Researcher: The target is small nuclear ribonucleoprotein Sm D2: MSLLNKPKTEMTPEELQKREEEEFNTGPLSVLTQSVKNNTQVLVNCRNNKKLLGRVKAFDRHCNMVLENVKEMWTEVPKSGKGKKKSKPVNKDRYISKMFLRGDSVIVVLRNPLITGK

The starting minibinder is: ELLRLILEPNKEDKIADMSILDRDDKTDEDDLNAIKEVFQFLLDEGFKIKIKGAEDGAGELKDILEYLKNR

Co-folded model of the target and the binder:
């Protein structure tokens, strides 16, 4: 029972600031807060069929993120002219030193990805 | 608003806590399949996924997917 249960229209500016702090420290976004504080990596599955492995430098409540030391990964299936031939996927990646990620592209954030084999 | 999940795998107890950031009215079947891929990967690595609101145990893949389909 916290400020998260109170309508924002009834809050003073101090209560709004306190609500934001509570949201980032105790809510689901606390994972991103801890990632920023501890400089740990996250794996982000994006709607553009790409995965981003990087460190979160900053984020907001909408999952907009500034990521650093990013390994962007995706899989391509080569287009042959043969409709019945099975084409094996090809893994691609590239390095991005710093990027902005729109929150509306985020599907899943996986903290501490060393266990994922990426 | 878009469905967004945060997964926190803990290597010591092999439990991945799952938090749901937003209820999503625009998640399509392709997005759900991408989510299944991550779940299946964690389960294949030996993790159990604990859903917010579940009892003491981690859910099985079928329970997790059923929850997401019926939300």
């Amino acid at each position: 029972m916290s400020l998260l249960n109170k309508p924002k229209t009834e809050m003073t500016p101090e209560e709004l600031q306190k609500r934001e702090e509570e949201e980032f420290n105790t809510g689901p976004l606390s994972v991103l807060t801890q990632s920023v504080k501890n400089n740990t990596q996250v794996l982000v599955n994006c709607r553009n069929n790409k995965k981003l492995l990087g460190r979160v430098k900053a984020f907001d409540r909408h999952c907009n993120m500034v990521l650093e030391n990013v390994k962007e990964m995706w899989t391509e299936v080569p287009k042959s002219g043969k409709g019945k031939k099975k084409s094996k996927p090809v893994n691609k990646d590239r390095y991005i030193s710093k990027m902005f990620l729109r929150g509306d592209s985020v599907i899943v954030v996986l903290r501490n990805p060393l266990i994922t084999g990426k | 608003e878009l469905l967004r999940l945060i997964l926190e795998p803990n290597k010591e107890d092999k439990i991945a806590d799952m938090s749901i950031l937003d209820r999503d009215d625009k998640t399509d079947e392709d997005d759900l399949n991408a989510i299944k891929e991550v779940f299946q990967f964690l389960l294949d690595e030996g993790f159990k996924i604990k859903i917010k609101g579940a009892e003491d145990g981690a859910g099985e893949l079928k329970d997790i997917l059923e929850y997401l389909k019926n939300r």

Modeller: All structures and binding outcomes here come from computed predictions rather than measurements.

Researcher: What is the expected binding outcome of p.Leu5Trp+p.Ile6Val+p.Pro9Tyr relative to the starting binder, our parent?

Modeller: Likely impaired. In the parent's first strand, Leu5 pairs through its backbone with target Ile107 and Val109, Ile6 touches target Pro28 and Val31, and Pro9 meets target Leu110 and Ile115. The variant has no reliable placement, so the cause is unresolved.

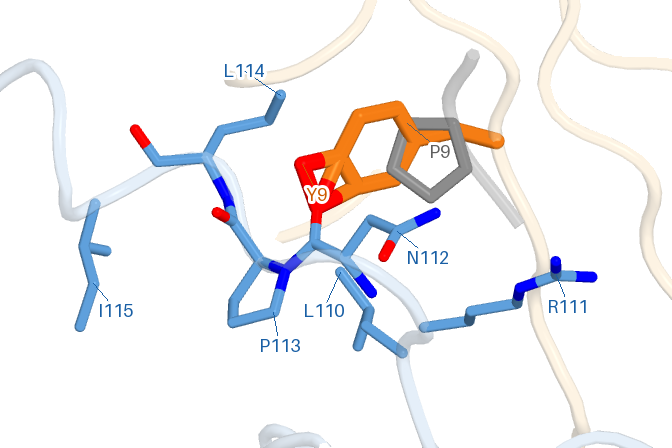
p.Pro9Tyr beside target Leu110 to Ile115, with the old side chain gray, the new one orange and the target blue. These views use one predicted model apiece and draw its polar contacts as dashes; the text goes by what most predictions agree on, which may be fewer bonds.

Researcher: Is p.Ile6Phe+p.Pro9Ile worse at binding than the parent?

Modeller: No, it is predicted to be far better, and becomes the parent. Phe6 keeps isoleucine's contacts and also reaches target Leu29, Leu32, Cys63 and Val109, a largely hydrophobic patch. Ile9 has the backbone NH that proline lacks, and pairs with target Arg111. Fuller packing and longer strand pairing may both contribute.

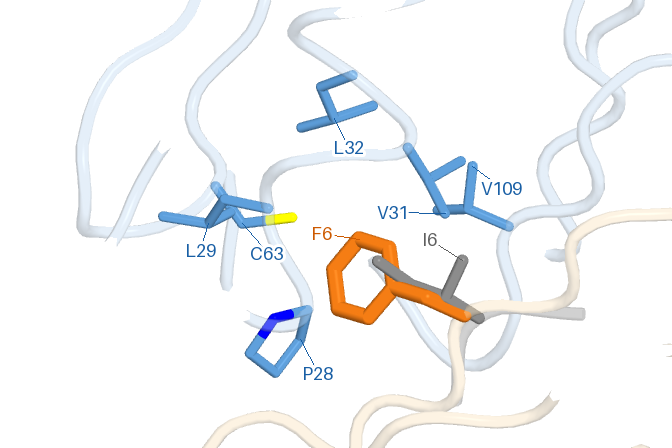
p.Ile6Phe among target Pro28, Leu29, Val31, Leu32, Cys63 and Val109.

Researcher: Would you expect p.Phe6Trp+p.Ile9Thr to destabilise the complex?

Modeller: Yes, it is likely destabilised severely, with no dependable binding geometry. Tryptophan may be too large for Phe6's patch, while threonine offers less hydrophobic surface to target Leu110.

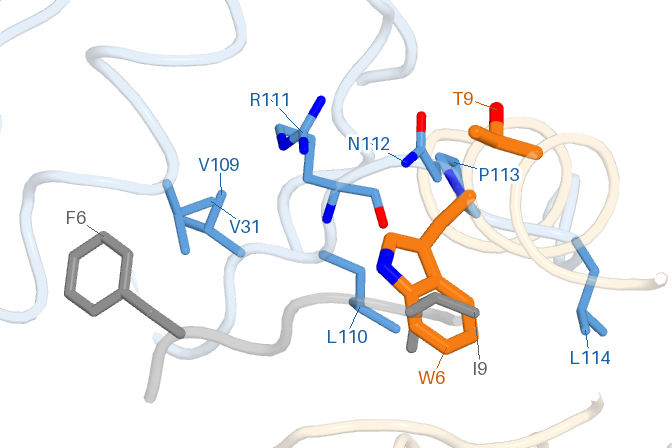
p.Phe6Trp+p.Ile9Thr laid onto the parent's pose, near target Val31 and Val109 to Leu114.

Researcher: Briefly: p.Ala34Gly+p.Leu42Glu and binding?

Modeller: Predicted to impair it greatly, leaving the pose uncertain. Both sit in the binder's helix, where Ala34 rests on target Ile107 and Leu42 has no consistent target partner. Glycine may loosen the helix, and glutamate may put charge in hydrophobic surroundings.

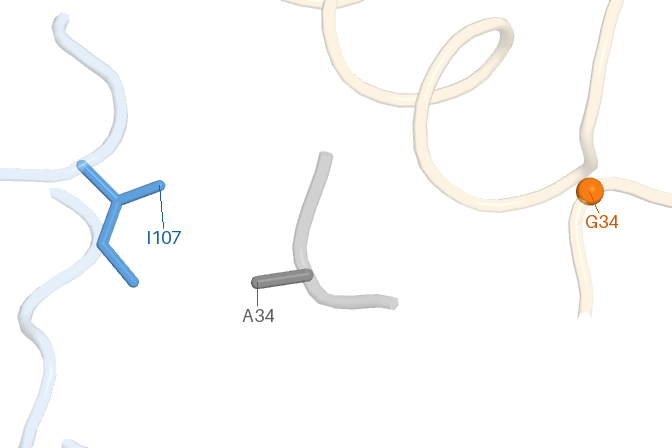
p.Ala34Gly laid onto the parent's pose, beside target Ile107.

Researcher: Is p.Arg4Glu+p.Phe6Ala+p.Asp31Glu predicted to be the better binder?

Modeller: No, predicted much worse. Glu4 loses arginine's packing on target Cys63 and Val106 and its hydrogen bond to target Gly103. Ala6 retains only target Val31 from the ring's patch. Binder Glu31 preserves the salt bridge to target Arg47, so the strand changes look more suspect.

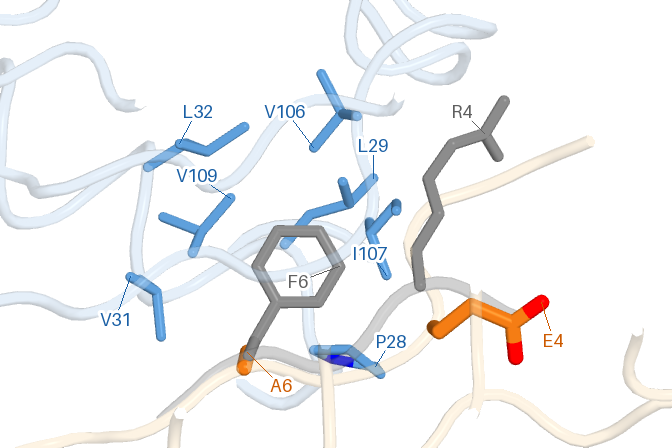
p.Arg4Glu+p.Phe6Ala near target Pro28, Val31, Val106, Ile107 and Val109.

Researcher: Give the expected outcome of p.Leu42Tyr against the parent.

Modeller: Likely improved, and it is carried forward. Where leucine made no lasting contact, tyrosine lies against target Leu110, Leu114 and Lys118 and hydrogen-bonds to the backbone of the latter two. A long ring with a polar tip seems to suit this mix of hydrophobic side chains and exposed backbone.

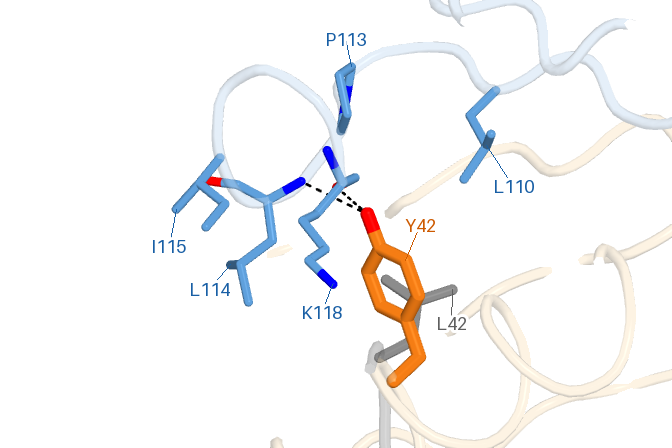
p.Leu42Tyr beside target Leu110, Leu114 and Lys118.

Researcher: Does p.Lys11Leu bind worse than this parent?

Modeller: No, it is predicted to be equivalent, so Lys11 stays. Leucine in this loop keeps the packing on target Asn112 and Leu114 but drops the hydrogen bonds to target Asn112 and Pro113. Those bonds may add little because they compete with water.

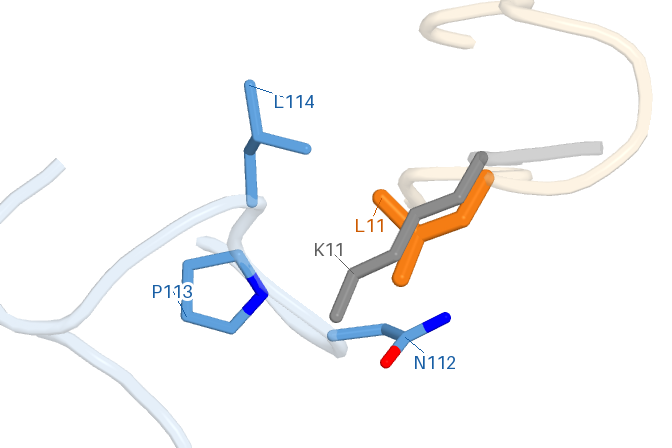
p.Lys11Leu beside target Asn112, Pro113 and Leu114.

Researcher: Should p.Leu7Gln+p.Lys11Leu destabilise the complex?

Modeller: Yes, strongly in the prediction, and no trustworthy pose emerges. Since Leu11 alone is tolerated, Gln7 is the likely cause. Leu7 pairs with target Val109 and Arg111 and leans on target Leu110, where a polar amide would be poorly satisfied.

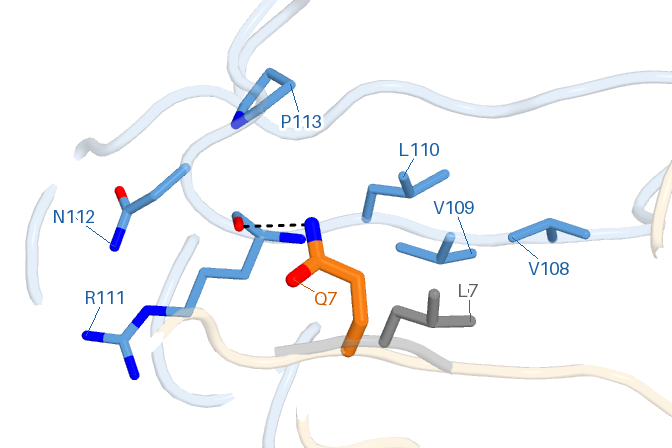
p.Leu7Gln along target Val108 to Pro113.

Researcher: In short: p.Arg4Gln+p.Val38Thr+p.Glu45Lys and binding?

Modeller: Predicted to improve it, giving a new parent. Gln4 gives up arginine's packing but hydrogen-bonds to the backbone of target Gly103 and Val106, replacing the bond to target His62. Thr38 adds a hydroxyl that bonds to target Asn45, which valine only grazed. Binder Lys45 touches target Leu114, as glutamate did. No single change can take the credit.

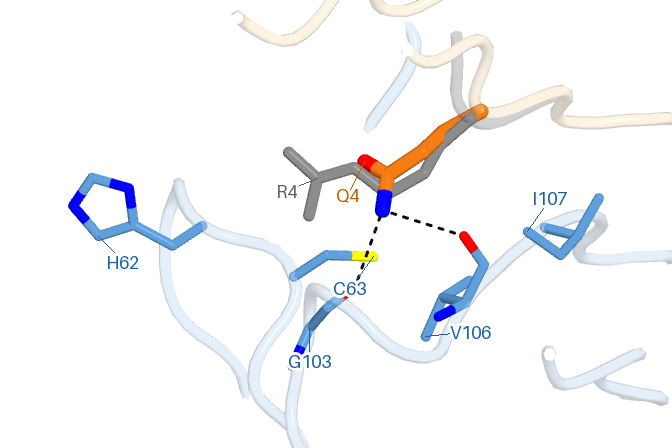
p.Arg4Gln near target His62, Cys63, Gly103 and Val106.

Researcher: Is p.Leu5Ala+p.Leu7Met+p.Glu8Pro the better binder?

Modeller: No, predicted far worse. The binder shifts to another pose, and these positions lose their strand pairing, their packing on target Val108 and Leu110, and Glu8's salt bridge to target Arg111. Proline may distort the strand, though the other changes could contribute.

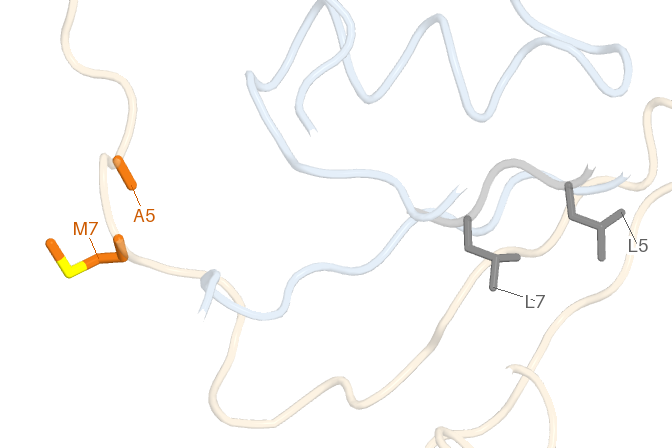
p.Leu5Ala+p.Leu7Met with the parent laid onto the new pose, and no target residue near enough to draw.

Researcher: What outcome is expected for p.Thr38His?

Modeller: Likely much impaired. Histidine still bonds to target Asn45 and adds contact with target Val108 and Leu110. However, binder Leu7, Asp25 and Ile35 lose contacts with target Val108, Arg47 and Ile107, respectively. The ring may be wedging the partners apart.

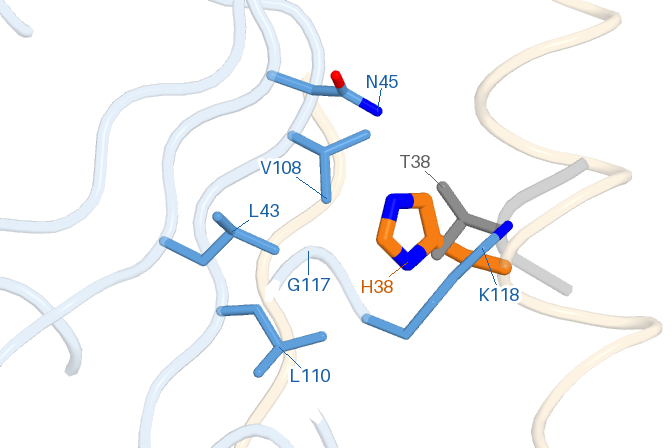
p.Thr38His near target Asn45, Val108 and Leu110.

Researcher: Is p.Leu7Met+p.Phe41Glu a weaker binder than the parent?

Modeller: Yes, it is predicted to be weaker. Met7 keeps the strand pairing but loses target Val108. The helix's Phe41 covers target Leu114, Ile115 and Lys118, whereas glutamate just brushes Ile115, and binder Tyr42 lets go of target Lys118. Reduced hydrophobic packing at either site could explain it.

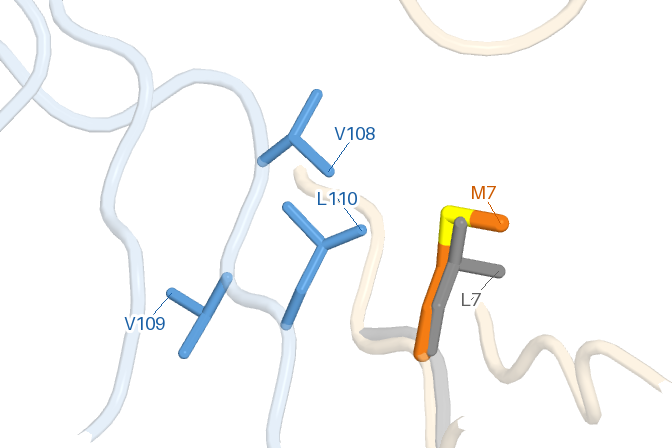
p.Leu7Met beside target Val108, Val109 and Leu110.

Researcher: Would p.Leu3Ala+p.Leu5Ala+p.Asp30Glu destabilise the complex?

Modeller: Yes, it is likely destabilised substantially. Ala5 retains leucine's pairing and touches target Val108, while binder positions 3 and 30 have little or no target contact either way. Binder Leu7, Asp25 and Phe41 each lose a contact. Trimming two leucines might weaken the binder's own fold, but that is inference.

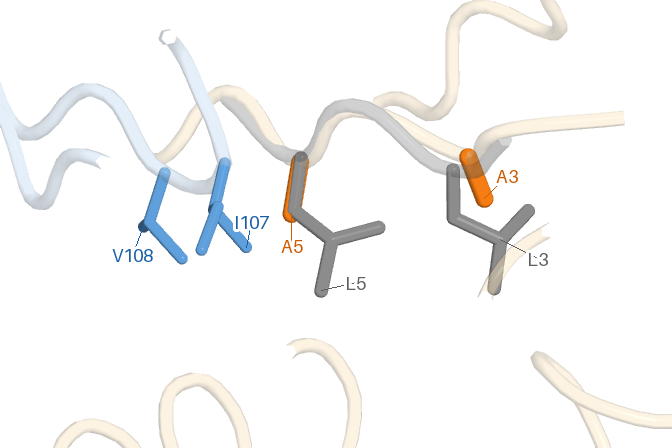
p.Leu3Ala+p.Leu5Ala near target Ile107 and Val108.

Researcher: Briefly, what does p.Leu5Ala+p.Lys11Leu do to binding?

Modeller: It impairs predicted binding. Ala5 keeps its backbone bonds, but it and binder Leu7 both lose target Val108. Leu11 again sheds lysine's hydrogen bonds, which was harmless in the previous parent, so the smaller side chain at position 5 is the likelier cause.

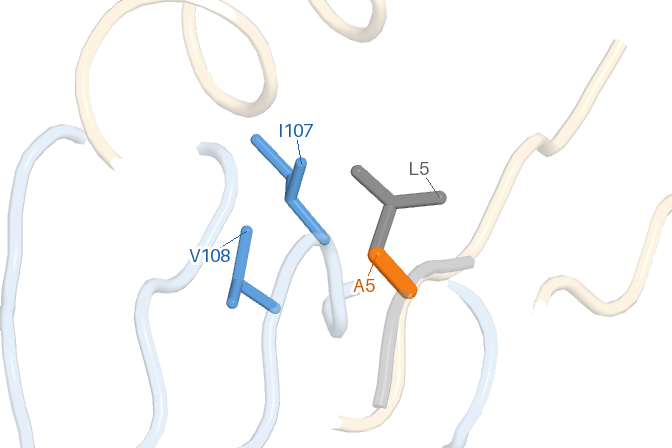
p.Leu5Ala beside target Ile107 and Val108.

Researcher: Is p.Leu5Ser+p.Phe6Trp+p.Arg23Phe predicted to bind better?

Modeller: No, predicted far worse, with no credible placement. Serine removes hydrophobic bulk next to target Val108, and tryptophan may crowd Phe6's patch. In the binder's second strand, phenylalanine cannot reproduce Arg23's hydrogen bonds to the backbone of target Arg61 and His62.

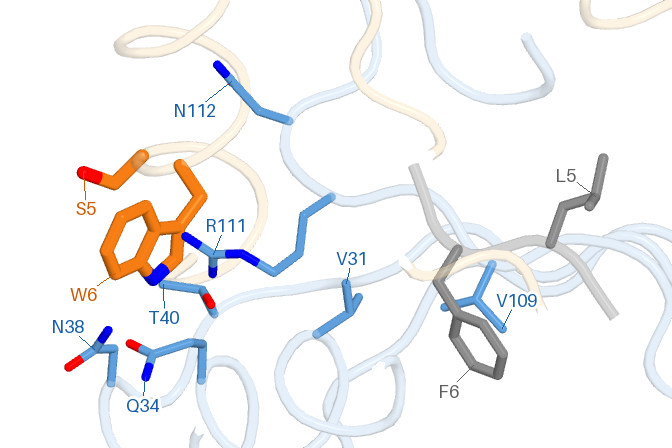
p.Leu5Ser+p.Phe6Trp laid onto the parent's pose, near target Val31, Gln34, Val109 and Arg111.

Researcher: Report the expected outcome of p.Leu2Tyr+p.Leu5Phe+p.Ile20Leu.

Modeller: Likely impaired by a wide margin. Tyr2 gains packing on target Arg47 and a bond to target Val106, Phe5 keeps leucine's contacts, and binder position 20 still only skims target Pro28. The contacts do not explain the decline.

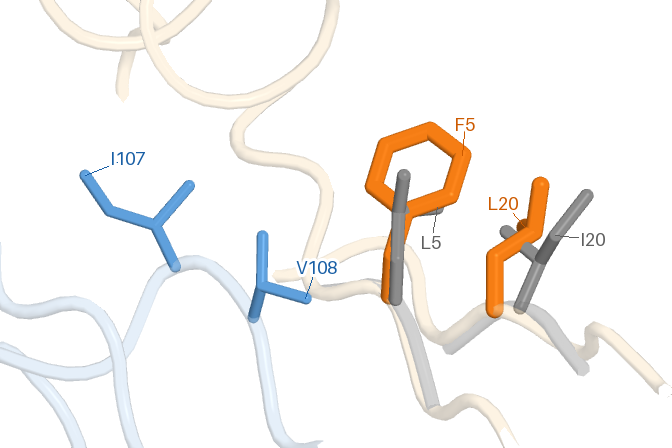
p.Leu5Phe+p.Ile20Leu, with target Ile107 and Val108.

Researcher: Is p.Leu3Ala+p.Glu8Pro worse at binding?

Modeller: Yes, predicted much worse, and its position on the target is unresolved. Proline removes Glu8's salt bridge to target Arg111 and fits poorly within a paired strand. Leu3 hardly meets the target, but may support the fold.

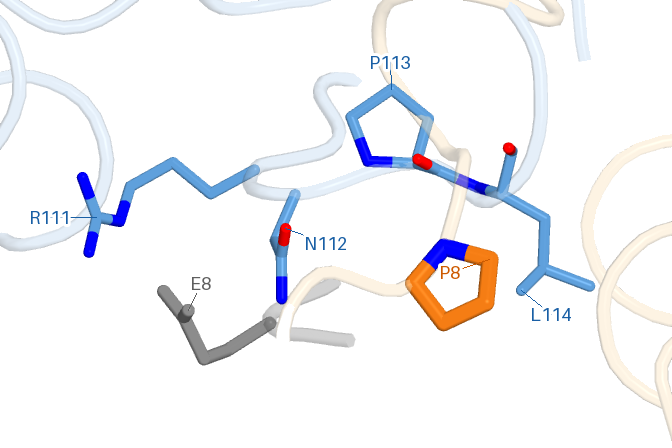
p.Glu8Pro laid onto the parent's pose, near target Arg111 to Leu114.

Researcher: Do you expect p.Phe6Ile+p.Lys26Tyr to destabilise the complex?

Modeller: Yes, the expected loss is large. Ile6 keeps target Leu29 and Val31 but loses Pro28, Cys63 and Val109, consistent with that patch preferring phenylalanine. In a binder loop, Tyr26 also loses lysine's backbone bond to target Arg47, so both changes may matter.

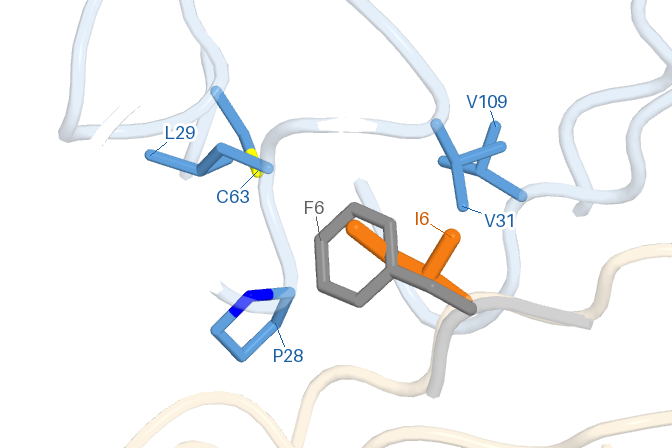
p.Phe6Ile among target Pro28, Leu29, Val31, Cys63 and Val109.

Researcher: In brief: p.Leu5Met+p.Arg23Ser+p.Thr38Asn and binding?

Modeller: Predicted to impair it sharply. Met5 stays paired but leaves target Val108, Ser23 no longer reaches target Arg61 or His62, and Asn38 touches target Asn45 without threonine's hydrogen bond. Binder Asp25 and Lys26 also release target Arg47. The losses may add up.

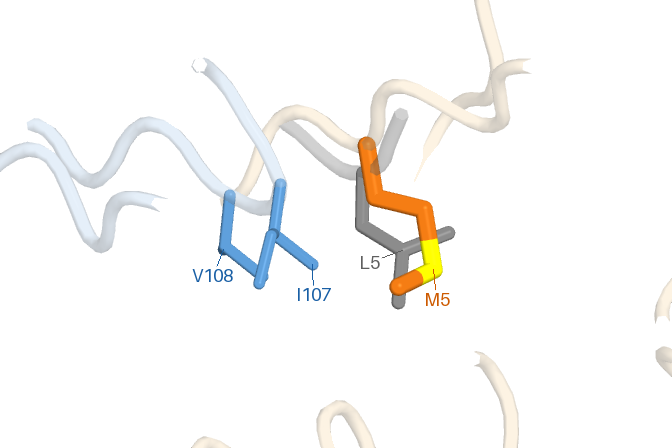
p.Leu5Met beside target Ile107 and Val108.

Researcher: Which design is best overall?

Modeller: The one carrying p.Arg4Gln+p.Ile6Phe+p.Pro9Ile+p.Val38Thr+p.Leu42Tyr+p.Glu45Lys, with a confidently modelled interface and far better predicted binding than the start: ELLQLFLEINKEDKIADMSILDRDDKTDEDDLNAIKETFQFYLDKGFKIKIKGAEDGAGELKDILEYLKNR

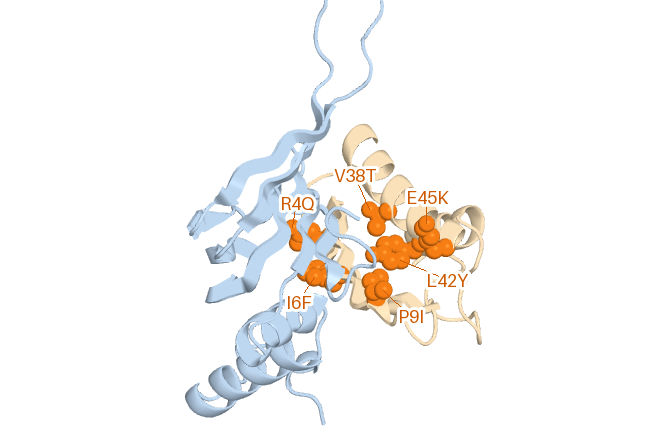
The final complex, with the target pale blue, the binder pale orange and the changed side chains as orange spheres.

Researcher: What does this target want from a binder?

Modeller: The predictions favor a strand paired along target Ile107 to Arg111, with leucines at binder positions 5 and 7 against target Val108 and Leu110. They favor Phe6 in the patch around target Pro28 and Val31, and a hydrophobic position 9 with a free backbone NH. In the helix, they favor Phe41 and Tyr42 against target Leu114 and Lys118, and a small hydrogen-bonding residue at 38 facing target Asn45. Polar contacts from binder Gln4, Glu8, Arg23, Asp25 and Asp31 complete the modelled interface, though none is tested alone, while position 11 tolerates leucine.

Histidine at 38 is disfavored on its own. Mostly on the evidence of combined changes, the predictions also argue against proline in the paired strand, replacing Leu5 or Phe6 with smaller or larger residues, polar residues at 7, and glutamate at 41 or 42.